The target is a bacterial kinase inhibitor.

Target sequence: MLKEPSLKLESPEFLSGTPIPSRYTCDGKNVNPPLEISNVAPGMVSFALIMDDPDAPGGIWTHWVKWNIPPETRVIKEGEEPKGVSGKGSSESSKYDGPCPPRGHPHRYVFKLYALDIILALPEGGSRNELEEALAGHVLQETETCRALRTLIAVG

Starting nanobody (VHH), numbered sequentially along the chain: DVQLVESGGGLVQPGGSLRLSCAASGFTDSSAVMGWFRQAPGKEREFIGGIGSSLDMIQYAVSVKGRFTISRDNSKNTLYLQMNSLRPEDTAVYYCAADTSFLGLSLNSADYWGQGTLVTVSS

A model of the two together, with the target as the first chain:
């Protein structure tokens, strides 16, 4: 039995499970990495994107929250926020806020992409938790296939 | 009472254009998400496009992107669908839909539906 293709999110700048280049972190330009979307099922009407640090000392720290991204989107260019509605991350930023972990063990940074059957009514500035509530029951495809690692490098 | 009434359907040749209107009554909240769906004979109803309170919240199904344009006139409480470069596969009953519960607009979440207007694309 053939399965539907799984939604895929990748970056040409790093492989899942490998260090994210410093350009996309607080040690560099702090701009969003390039991302590529594939295996999108028909019938979806919008994407939502969340970037989390699950290893943060105080619990999950959210770095990027977007929704109502157009369904034809396949490429997110480096440093160019995708079209859609912006939410606020844990730093209160309404845009990509790159990894900046405390010194110590590496942190994981997880990009999650959702293909939805709904155009959300959630207003600009909504939180990660508000987005998670709003998309419940509307997810056609989901992926977390783009993981990045980051440890601050001590300045010598 | 919320009512949605579609108009503007008809017979058109391939490559032609048609403009649909959806007159809304019984609510005036411009933040409601409104949109268009269609149902071709023998097929399930499918999303065409939707619009929220601003033009930055407009989405289109991939199959109609670049050919169809949604707009909303809040002063007349009317939603429009401009259909250009029509193809026989665009033949369907077109429905206006609205979400007034502030969840968003999907096939399963729409609070109100119009009765539909038939568009036939045939030579």
């Amino acid at each position: 039995m053939l399965k539907e293709p799984s939604l895929k999110l990748e970056s040409p700048e790093f492989l899942s499970g490998t260090p994210i280049p410093s350009r996309y972190t607080c040690d560099g330009k702090n701009v969003n990495p390039p991302l590529e979307i594939s295996n999108v099922a028909p019938g979806m009407v919008s994407f939502a994107l969340i970037m989390d640090d699950p290893d943060a000392p105080g619990g999950i720290w959210t770095h990027w929250v977007k929704w109502n991204i157009p369904p034809e989107t396949r490429v997110i260019k480096e440093g160019e926020e995708p079209k859609g509605v912006s939410g606020k991350g844990s730093s209160e930023s309404s845009k990509y806020d790159g990894p900046c972990p405390p010194r110590g063990h590496p942190h994981r940074y997880v990009f999650k992409l959702y293909a939805l059957d709904i155009i959300l009514a959630l207003p600009e500035g909504g939180s990660r938790n508000e987005l998670e509530e709003a998309l419940a029951g509307h997810v056609l495809q989901e992926t977390e296939t783009c993981r990045a690692l980051r440890t601050l490098i001590a300045v010598g | 009472d919320v009512q949605l009434v579609e108009s503007g359907g008809g017979l058109v040749q391939p490559g032609g254009s048609l403009r649909l209107s959806c007159a809304a009554s019984g609510f005036t909240d411009s933040s409601a998400v409104m949109g268009w769906f269609r149902q071709a004979p023998g097929k399930e109803r499918e999303f065409i496009g939707g619009i929220g309170s601003s033009l930055d919240m407009i989405q289109y199904a991939v199959s109609v992107k670049g050919r169809f344009t949604i707009s909303r006139d809040n002063s007349k409480n009317t939603l429009y669908l401009q259909m250009n470069s029509l193809r026989p596969e665009d033949t369907a009953v077109y429905y206006c839909a609205a979400d007034t519960s502030f969840l968003g607009l999907s096939l399963n979440s729409a609070d109100y539906w119009g009765q539909g207007t038939l568009v036939t694309v045939s030579s």

All structures and binding effects described here are computed predictions, and none has been measured.

## Design 1: L103K

Lysine replaces Leu103 in the binder's CDR3. The starting design has no reliable pose, so the leucine's contacts are unknown. Against the target, the L103K variant is predicted to perform better than the start, and it becomes the incumbent.

Lys103 forms a backbone-to-backbone hydrogen bond with target Ala121. That bond involves no side-chain atoms, so it does not explain the preference for lysine over leucine.

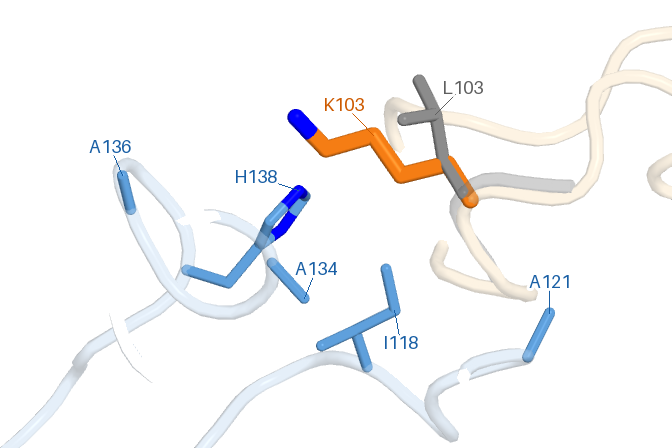
L103K, with the old side chain in gray, the new one in orange, and target residues including Ile118, Ala121 and His138 in blue. Here and below, any dashes link polar atoms that lie close in one sampled model; the text counts only contacts that most of the models share.

## Design 2: G104D

CDR3 Gly104, which lightly touches the target loop from Ile118 to Ala121, becomes aspartate. As I read the prediction, G104D is a large loss for binding.

The binder can no longer be placed with confidence. A charged side chain probably fits badly against this nonpolar stretch, or CDR3 may need a backbone shape that only glycine adopts easily. Design 1 remains the incumbent.

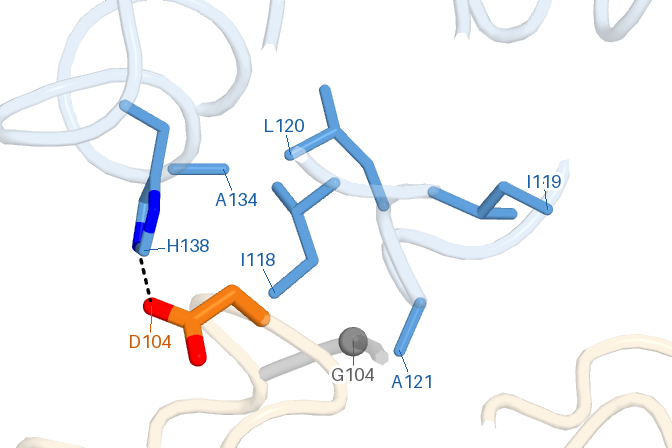
G104D beside target Ile118, Ile119, Leu120 and Ala121.

## Design 3: G104W, S106M

In CDR3, tryptophan replaces Gly104, next to target Ile118 through Ala121, and methionine replaces Ser106, which rests against target Asp117 and Ile118. The modelled interaction between the target and this variant suffers badly.

No dependable pose emerges, and both replacements are dropped. Enlarging two small residues so near the target suggests crowding, though either could be responsible.

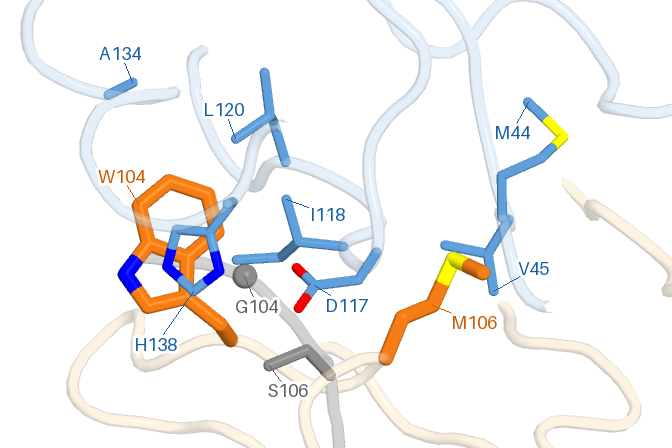
G104W and S106M overlaid on the earlier pose, with target Val45, Asp117, Ile118 and Leu120.

## Design 4: Q59Y, G104S, S109T

CDR2 Gln59 hydrogen-bonds to the backbone of target Asn68 and lies against Ile119. In CDR3, Gly104 skims target Ile118 through Ala121, and Ser109 grazes target Ile118 and His138. Replacing them with tyrosine, serine and threonine, respectively, appears highly detrimental to predicted binding.

The pose is too uncertain to yield contacts. Losing Gly104 is the feature shared with designs 2 and 3, but it is not isolated here. The incumbent stands.

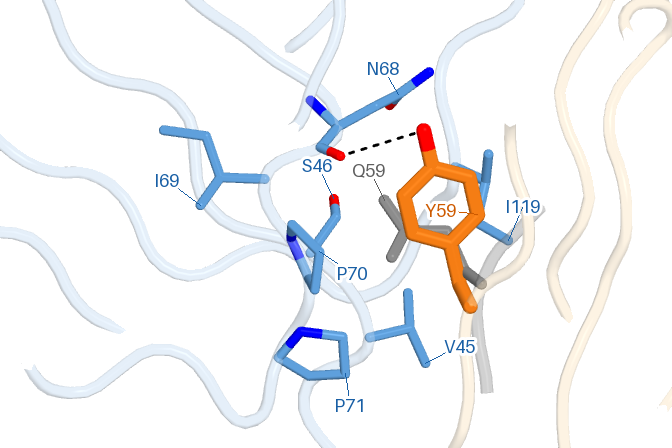
Q59Y among target Asn68, Pro70, Pro71 and Ile119.

## Design 5: F102W, G104N, S106G

These replacements all fall in CDR3. Phe102 brushes target Ala121, Gly104 lies along target Ile118 through Ala121, and Ser106 meets target Asp117 and Ile118. Per the model, binding moves sharply downward relative to the incumbent.

The variant has no trustworthy pose and is set aside. A side chain at position 104 is again a plausible cause, although the other two replacements may contribute.

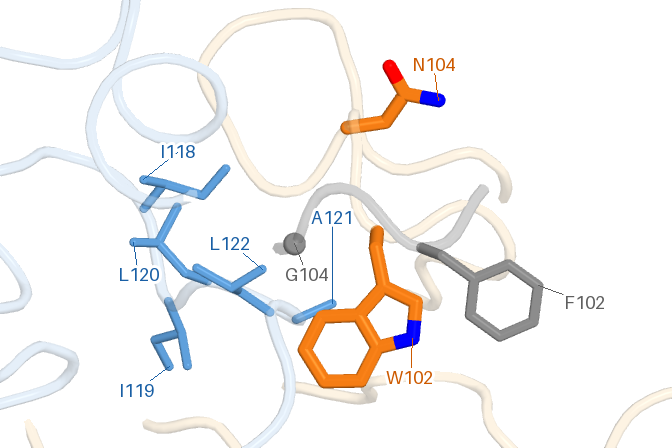
F102W and G104N overlaid on the earlier pose, with target Ile118 through Leu122.

## Design 6: Q59Y

The only replacement is tyrosine for CDR2 Gln59, which bonds to the backbone of target Asn68 and contacts Ile119. With Q59Y, the modelled complex seems about as tightly bound as before.

Tyr59 keeps both interactions and adds packing against target Asn68 and Pro70, while binder Val33 loses its contact with target Ala121. The gains and the loss may cancel. Design 1 stays the incumbent.

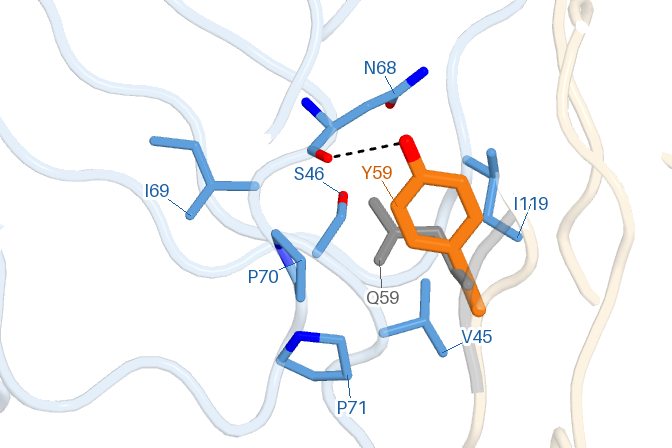
Q59Y with target Val45, Asn68, Pro70 and Ile119.

## Design 7: S106H, S109V

Histidine replaces CDR3 Ser106, which sits against target Asp117 and Ile118. Valine replaces Ser109, which just reaches target Ile118 and His138. Against the target, this variant is predicted to perform far worse than the incumbent.

A reliable pose is lost even with Gly104 intact. Histidine may be too bulky at 106, or the hydroxyl at 109 may matter. Neither replacement is kept.

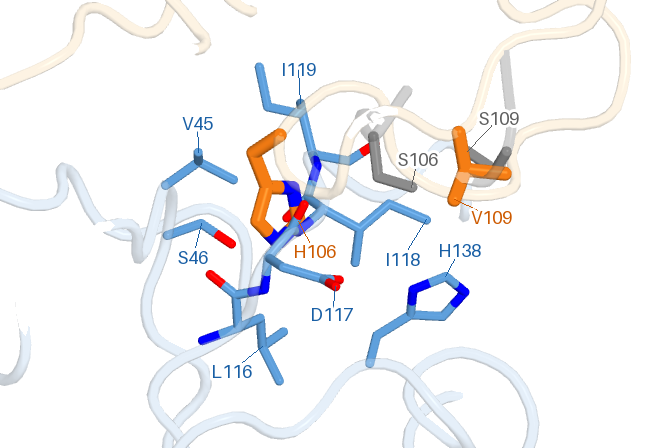
S106H and S109V overlaid on the earlier pose, with target Asp117, Ile118 and His138.

## Design 8: L105W, S106M

CDR3 Leu105, whose backbone hydrogen-bonds to that of target Ile119, becomes tryptophan. Its neighbor Ser106, against target Asp117 and Ile118, becomes methionine. The way I see it, the pair is a large loss for predicted binding.

No credible pose remains, and the incumbent is unchanged. Backbone pairing requires a close approach, which either larger side chain could obstruct. S106M also features in design 3, but in neither case alone.

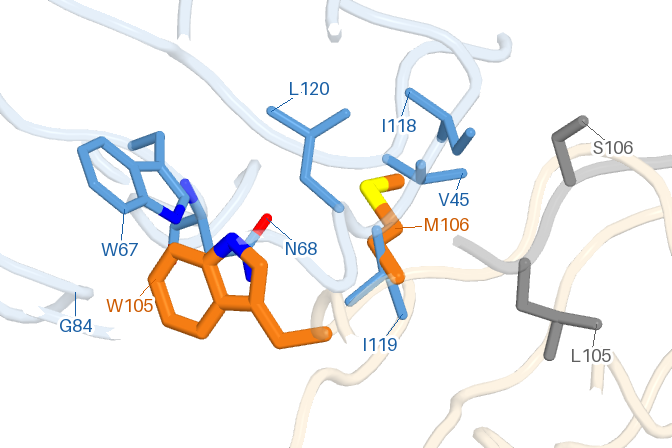
L105W and S106M overlaid on the earlier pose, with target Val45, Asn68, Ile118 and Ile119.

## Design 9: F102G, S109T

Glycine replaces CDR3 Phe102, which brushes target Ala121, and threonine replaces Ser109, which grazes target Ile118 and His138. The computed interaction between the target and this variant benefits greatly, and design 9 becomes the incumbent.

Both new residues make the same faint contacts as the old ones, and binder Ser106 stops packing against target Asp117. The contacts do not explain the gain. Removing a little-used aromatic ring or adding a branched side chain might help CDR3 settle, but neither replacement can be credited alone.

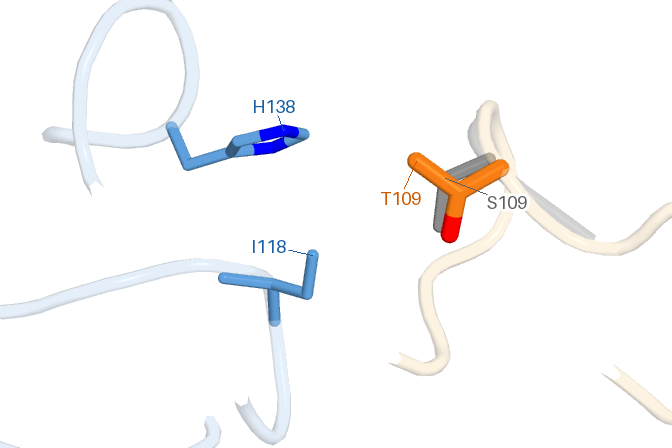
S109T near target Ile118 and His138.

## Design 10: D56E, M57L, G104K

In CDR2, Asp56 has no consistent target contact, and Met57 lightly touches target Asn68, Val85 and Leu120. CDR3 Gly104 still borders target Ile118 through Ala121. Changing them to glutamate, leucine and lysine appears severely detrimental to modelled binding.

The pose becomes unreliable, and design 9 stands. Variants with either charge at 104 have now fared badly, which suggests a problem of space or backbone shape. The CDR2 replacements cannot be judged separately.

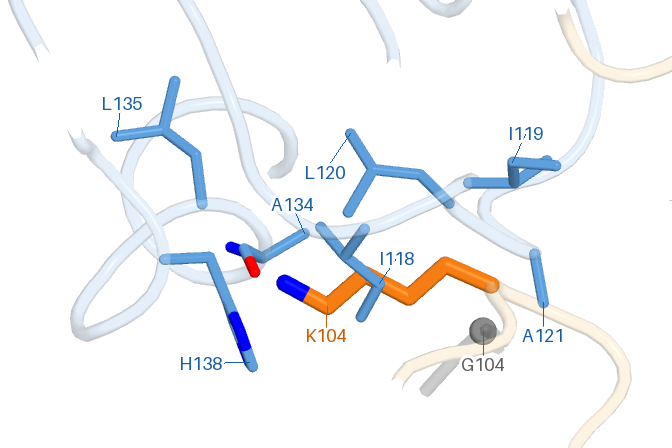
G104K overlaid on the earlier pose, with target Ile118 through Ala121 and His138.

## Design 11: Q59Y, G104S

Tyrosine replaces binder Gln59, which contacts target Asn68 and Ile119, and serine replaces binder Gly104, beside target Ile118 through Ala121. Per the model, binding after these replacements falls far below the incumbent's.

The variant cannot be reliably positioned and is discarded. Since Q59Y alone is neutral in design 6, G104S is the likely cause. Even a small side chain seems to be too much here.

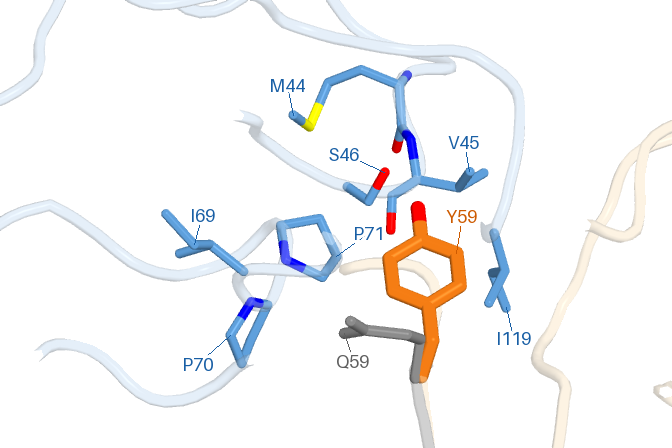
Q59Y overlaid on the earlier pose, with target Val45, Pro70, Pro71 and Ile119.

## Design 12: Q59Y, K103I

Binder Gln59, in contact with target Asn68 and Ile119, becomes tyrosine. CDR3 Lys103, paired through its backbone with target Ala121, becomes isoleucine. With both, the predicted complex seems more tightly bound, making design 12 the incumbent.

Ile103 preserves the backbone bond, so this position does not appear to need a positive charge. Tyr59 keeps the glutamine's contacts and adds packing against target Asn68 and Pro70, while binder Val62 loses target Pro71. The neutral result for Q59Y alone points toward K103I, but it comes from a different background, so the credit is uncertain.

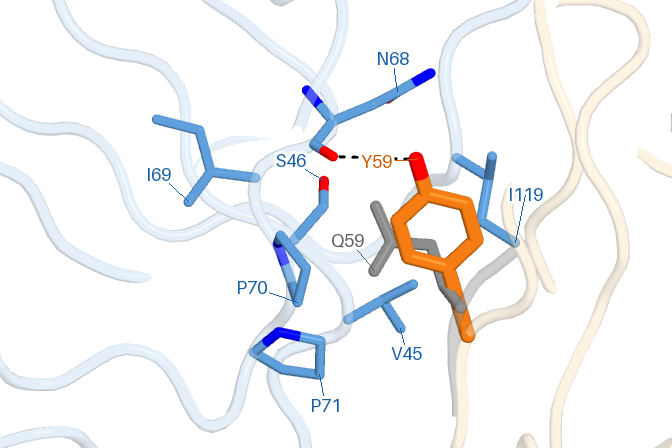
Q59Y beside target Asn68, Pro70, Pro71 and Ile119.

## Design 13: T109R

Arginine replaces CDR3 Thr109, which makes glancing contact with target Ile118 and His138. Against the target, the T109R variant is expected to perform far worse than the incumbent.

Arg109 finds no stable partner on the target. The lost contacts seem too faint to explain so large a drop, and a long, charged side chain may instead disturb the shape of CDR3. Thr109 stays.

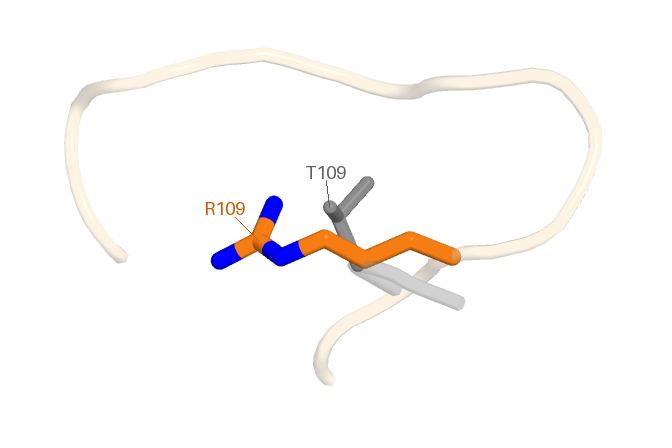
T109R with the old binder overlaid on the new pose and no target residue close enough to draw.

## Design 14: L55V

CDR2 Leu55, which leans on target Val85, is shortened to valine. As I read the model, L55V is a non-event for binding.

Val55 has no steady contact with the target, but binder Met57 gains one with target Lys83. That may compensate, or the leucine's contact may simply matter little. Design 12 remains the incumbent.

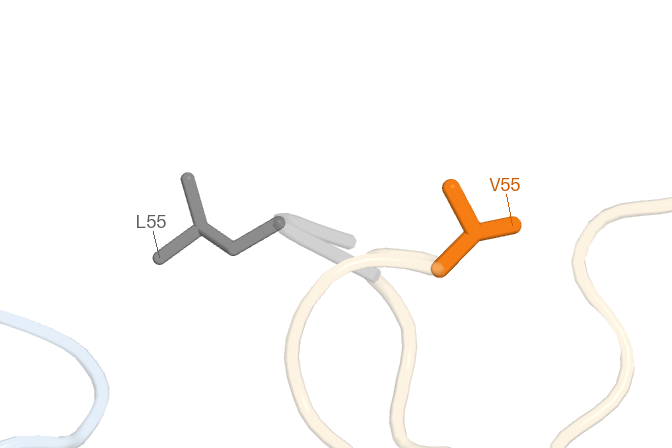
L55V with the old binder overlaid on the new pose and no target residue within drawing range.

## Design 15: I103K, G104S, L107E

In CDR3, Ile103 pairs with the backbone of target Ala121, Gly104 skims target Ile118 through Ala121, and Leu107 has no lasting target contact. They become lysine, serine and glutamate. The predicted interaction with the target suffers heavily.

There is no convincing pose, and nothing is carried forward. Lys103 is compatible with the interface in earlier incumbents, so suspicion falls mainly on G104S, with the effect of L107E unknown.

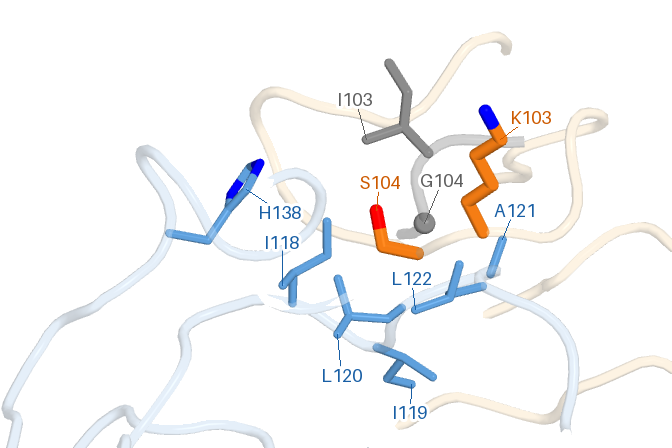
I103K and G104S overlaid on the earlier pose, with target Ile118 through Leu122 and His138.

## Design 16: G50M, Y59I, I103P

In CDR2, Gly50 just reaches target Ile119, while Tyr59 bonds to target Asn68 and lies against it, Pro70 and Ile119. CDR3 Ile103 pairs with target Ala121. Replacing the three with methionine, isoleucine and proline appears strongly detrimental to computed binding.

The pose shifts. Met50 meets target Ile119 through Ala121, and Pro103 keeps the backbone bond while adding contacts with target Ile118, Ala134 and His138. Binder Met57 reaches target Ala121, and binder Ser106 bonds to the backbone of target Asp117.

However, Ile59 has no polar side chain to hold the hydrogen bond and retains only target Ile119. Binder Val33 loses target Ile119 and Ala121, and binder Phe47 loses target Val45. The new contacts probably come at the cost of a better overall fit, with no single replacement clearly responsible. The incumbent stands.

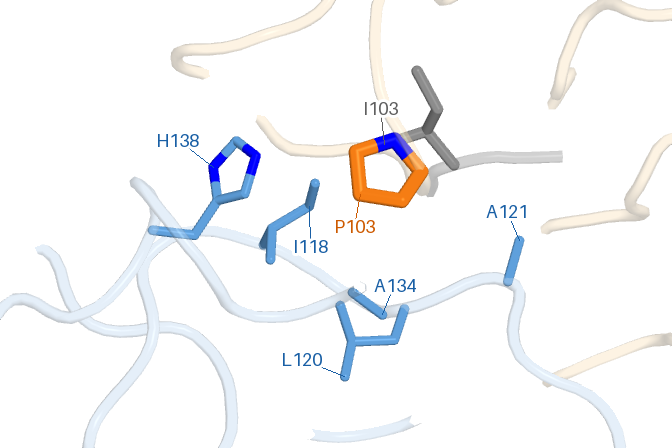
I103P with target Ile118, Ala121, Ala134 and His138.

## Design 17: G52I, S53N, Y59Q

These replacements all lie in CDR2. Gly52 grazes target Ile119, Ser53 grazes target Ala121, and Tyr59 contacts target Asn68, Pro70 and Ile119. Per the model, binding moves upward, and design 17 becomes the incumbent.

Ile52 packs against target Ile119, while Asn53 has no steady contact. Gln59 now hydrogen-bonds to the backbone of target Val45 and rests on Pro71 and Ile119. Binder Leu55 gains target Pro123, binder Met57 gains target Asn68 and Gly84, and binder Val33 loses target Ala121. Fuller hydrophobic cover of target Ile119 is a plausible reason, though G52I is not tested alone.

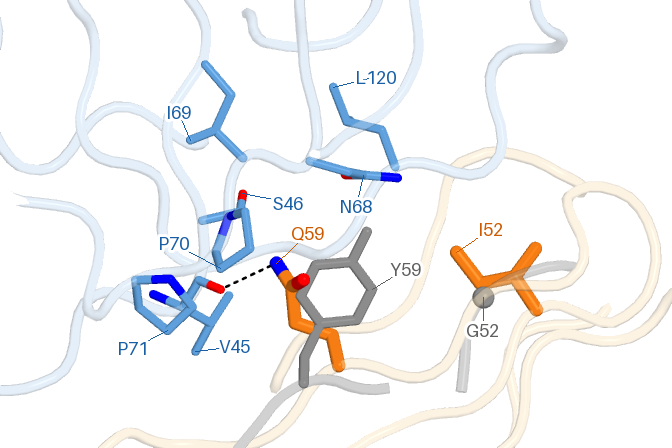
Y59Q and G52I with target Val45, Asn68, Pro71 and Leu120.

## Design 18: V33W

Tryptophan replaces CDR1 Val33, which sits against target Ile119. With V33W, the modelled complex seems much more loosely bound.

Trp33 contacts target Ala121 instead. Binder Leu55 loses target Val85 and Pro123, and binder Met57 loses target Asn68, suggesting that the large ring pushes CDR2 off the surface. Val33 is retained.

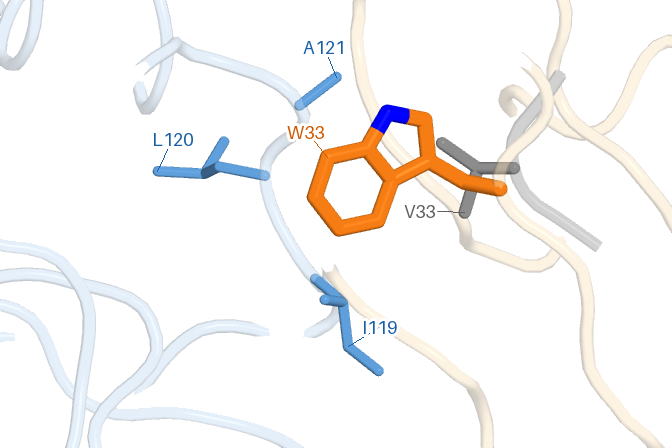
V33W beside target Ile119, Leu120 and Ala121.

## The resulting design

Design 17 ranks best overall, with a confident modelled interface and predicted binding far better than the start's. It differs from the start by G52I, S53N, F102G, L103I and S109T.

Final sequence: DVQLVESGGGLVQPGGSLRLSCAASGFTDSSAVMGWFRQAPGKEREFIGGIINSLDMIQYAVSVKGRFTISRDNSKNTLYLQMNSLRPEDTAVYYCAADTSGIGLSLNTADYWGQGTLVTVSS

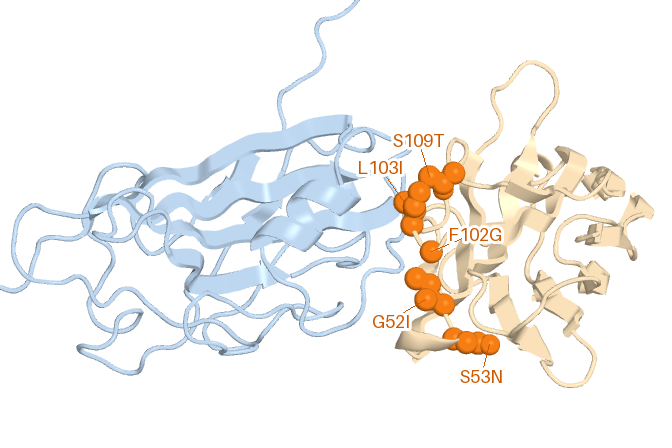
The whole final complex, with the target in pale blue, the binder in pale orange, and side chains that differ from the start as orange spheres.

## What the target wants from a binder

The predictions favor a CDR3 that lies close along the target loop from Ile118 to Ala121, with binder Ile103 and Leu105 making backbone hydrogen bonds to target Ala121 and Ile119. They favor glycine at 104, a small residue such as serine at 106, and Gly102 together with Thr109.

Target Ile119 is the hydrophobic center, surrounded by binder Val33, Phe47, Ile52 and Leu105. Position 59 suits a side chain that can both pack there and hydrogen-bond to the target backbone, as glutamine and tyrosine do. Farther out, the binder's nonpolar Leu55 and Met57 cover target Val85, although shortening Leu55 is tolerated. Framework Val62 meets target Pro71 and Glu72, and framework Lys65 forms a salt bridge with that glutamate, but neither is tested by replacement.

Above all, the predictions argue against a side chain at 104, since every variant carrying one loses its reliable pose. They also disfavor tryptophan at 33 and arginine at 109. On the weaker evidence of combined replacements, added bulk at 105 or 106 is best avoided too.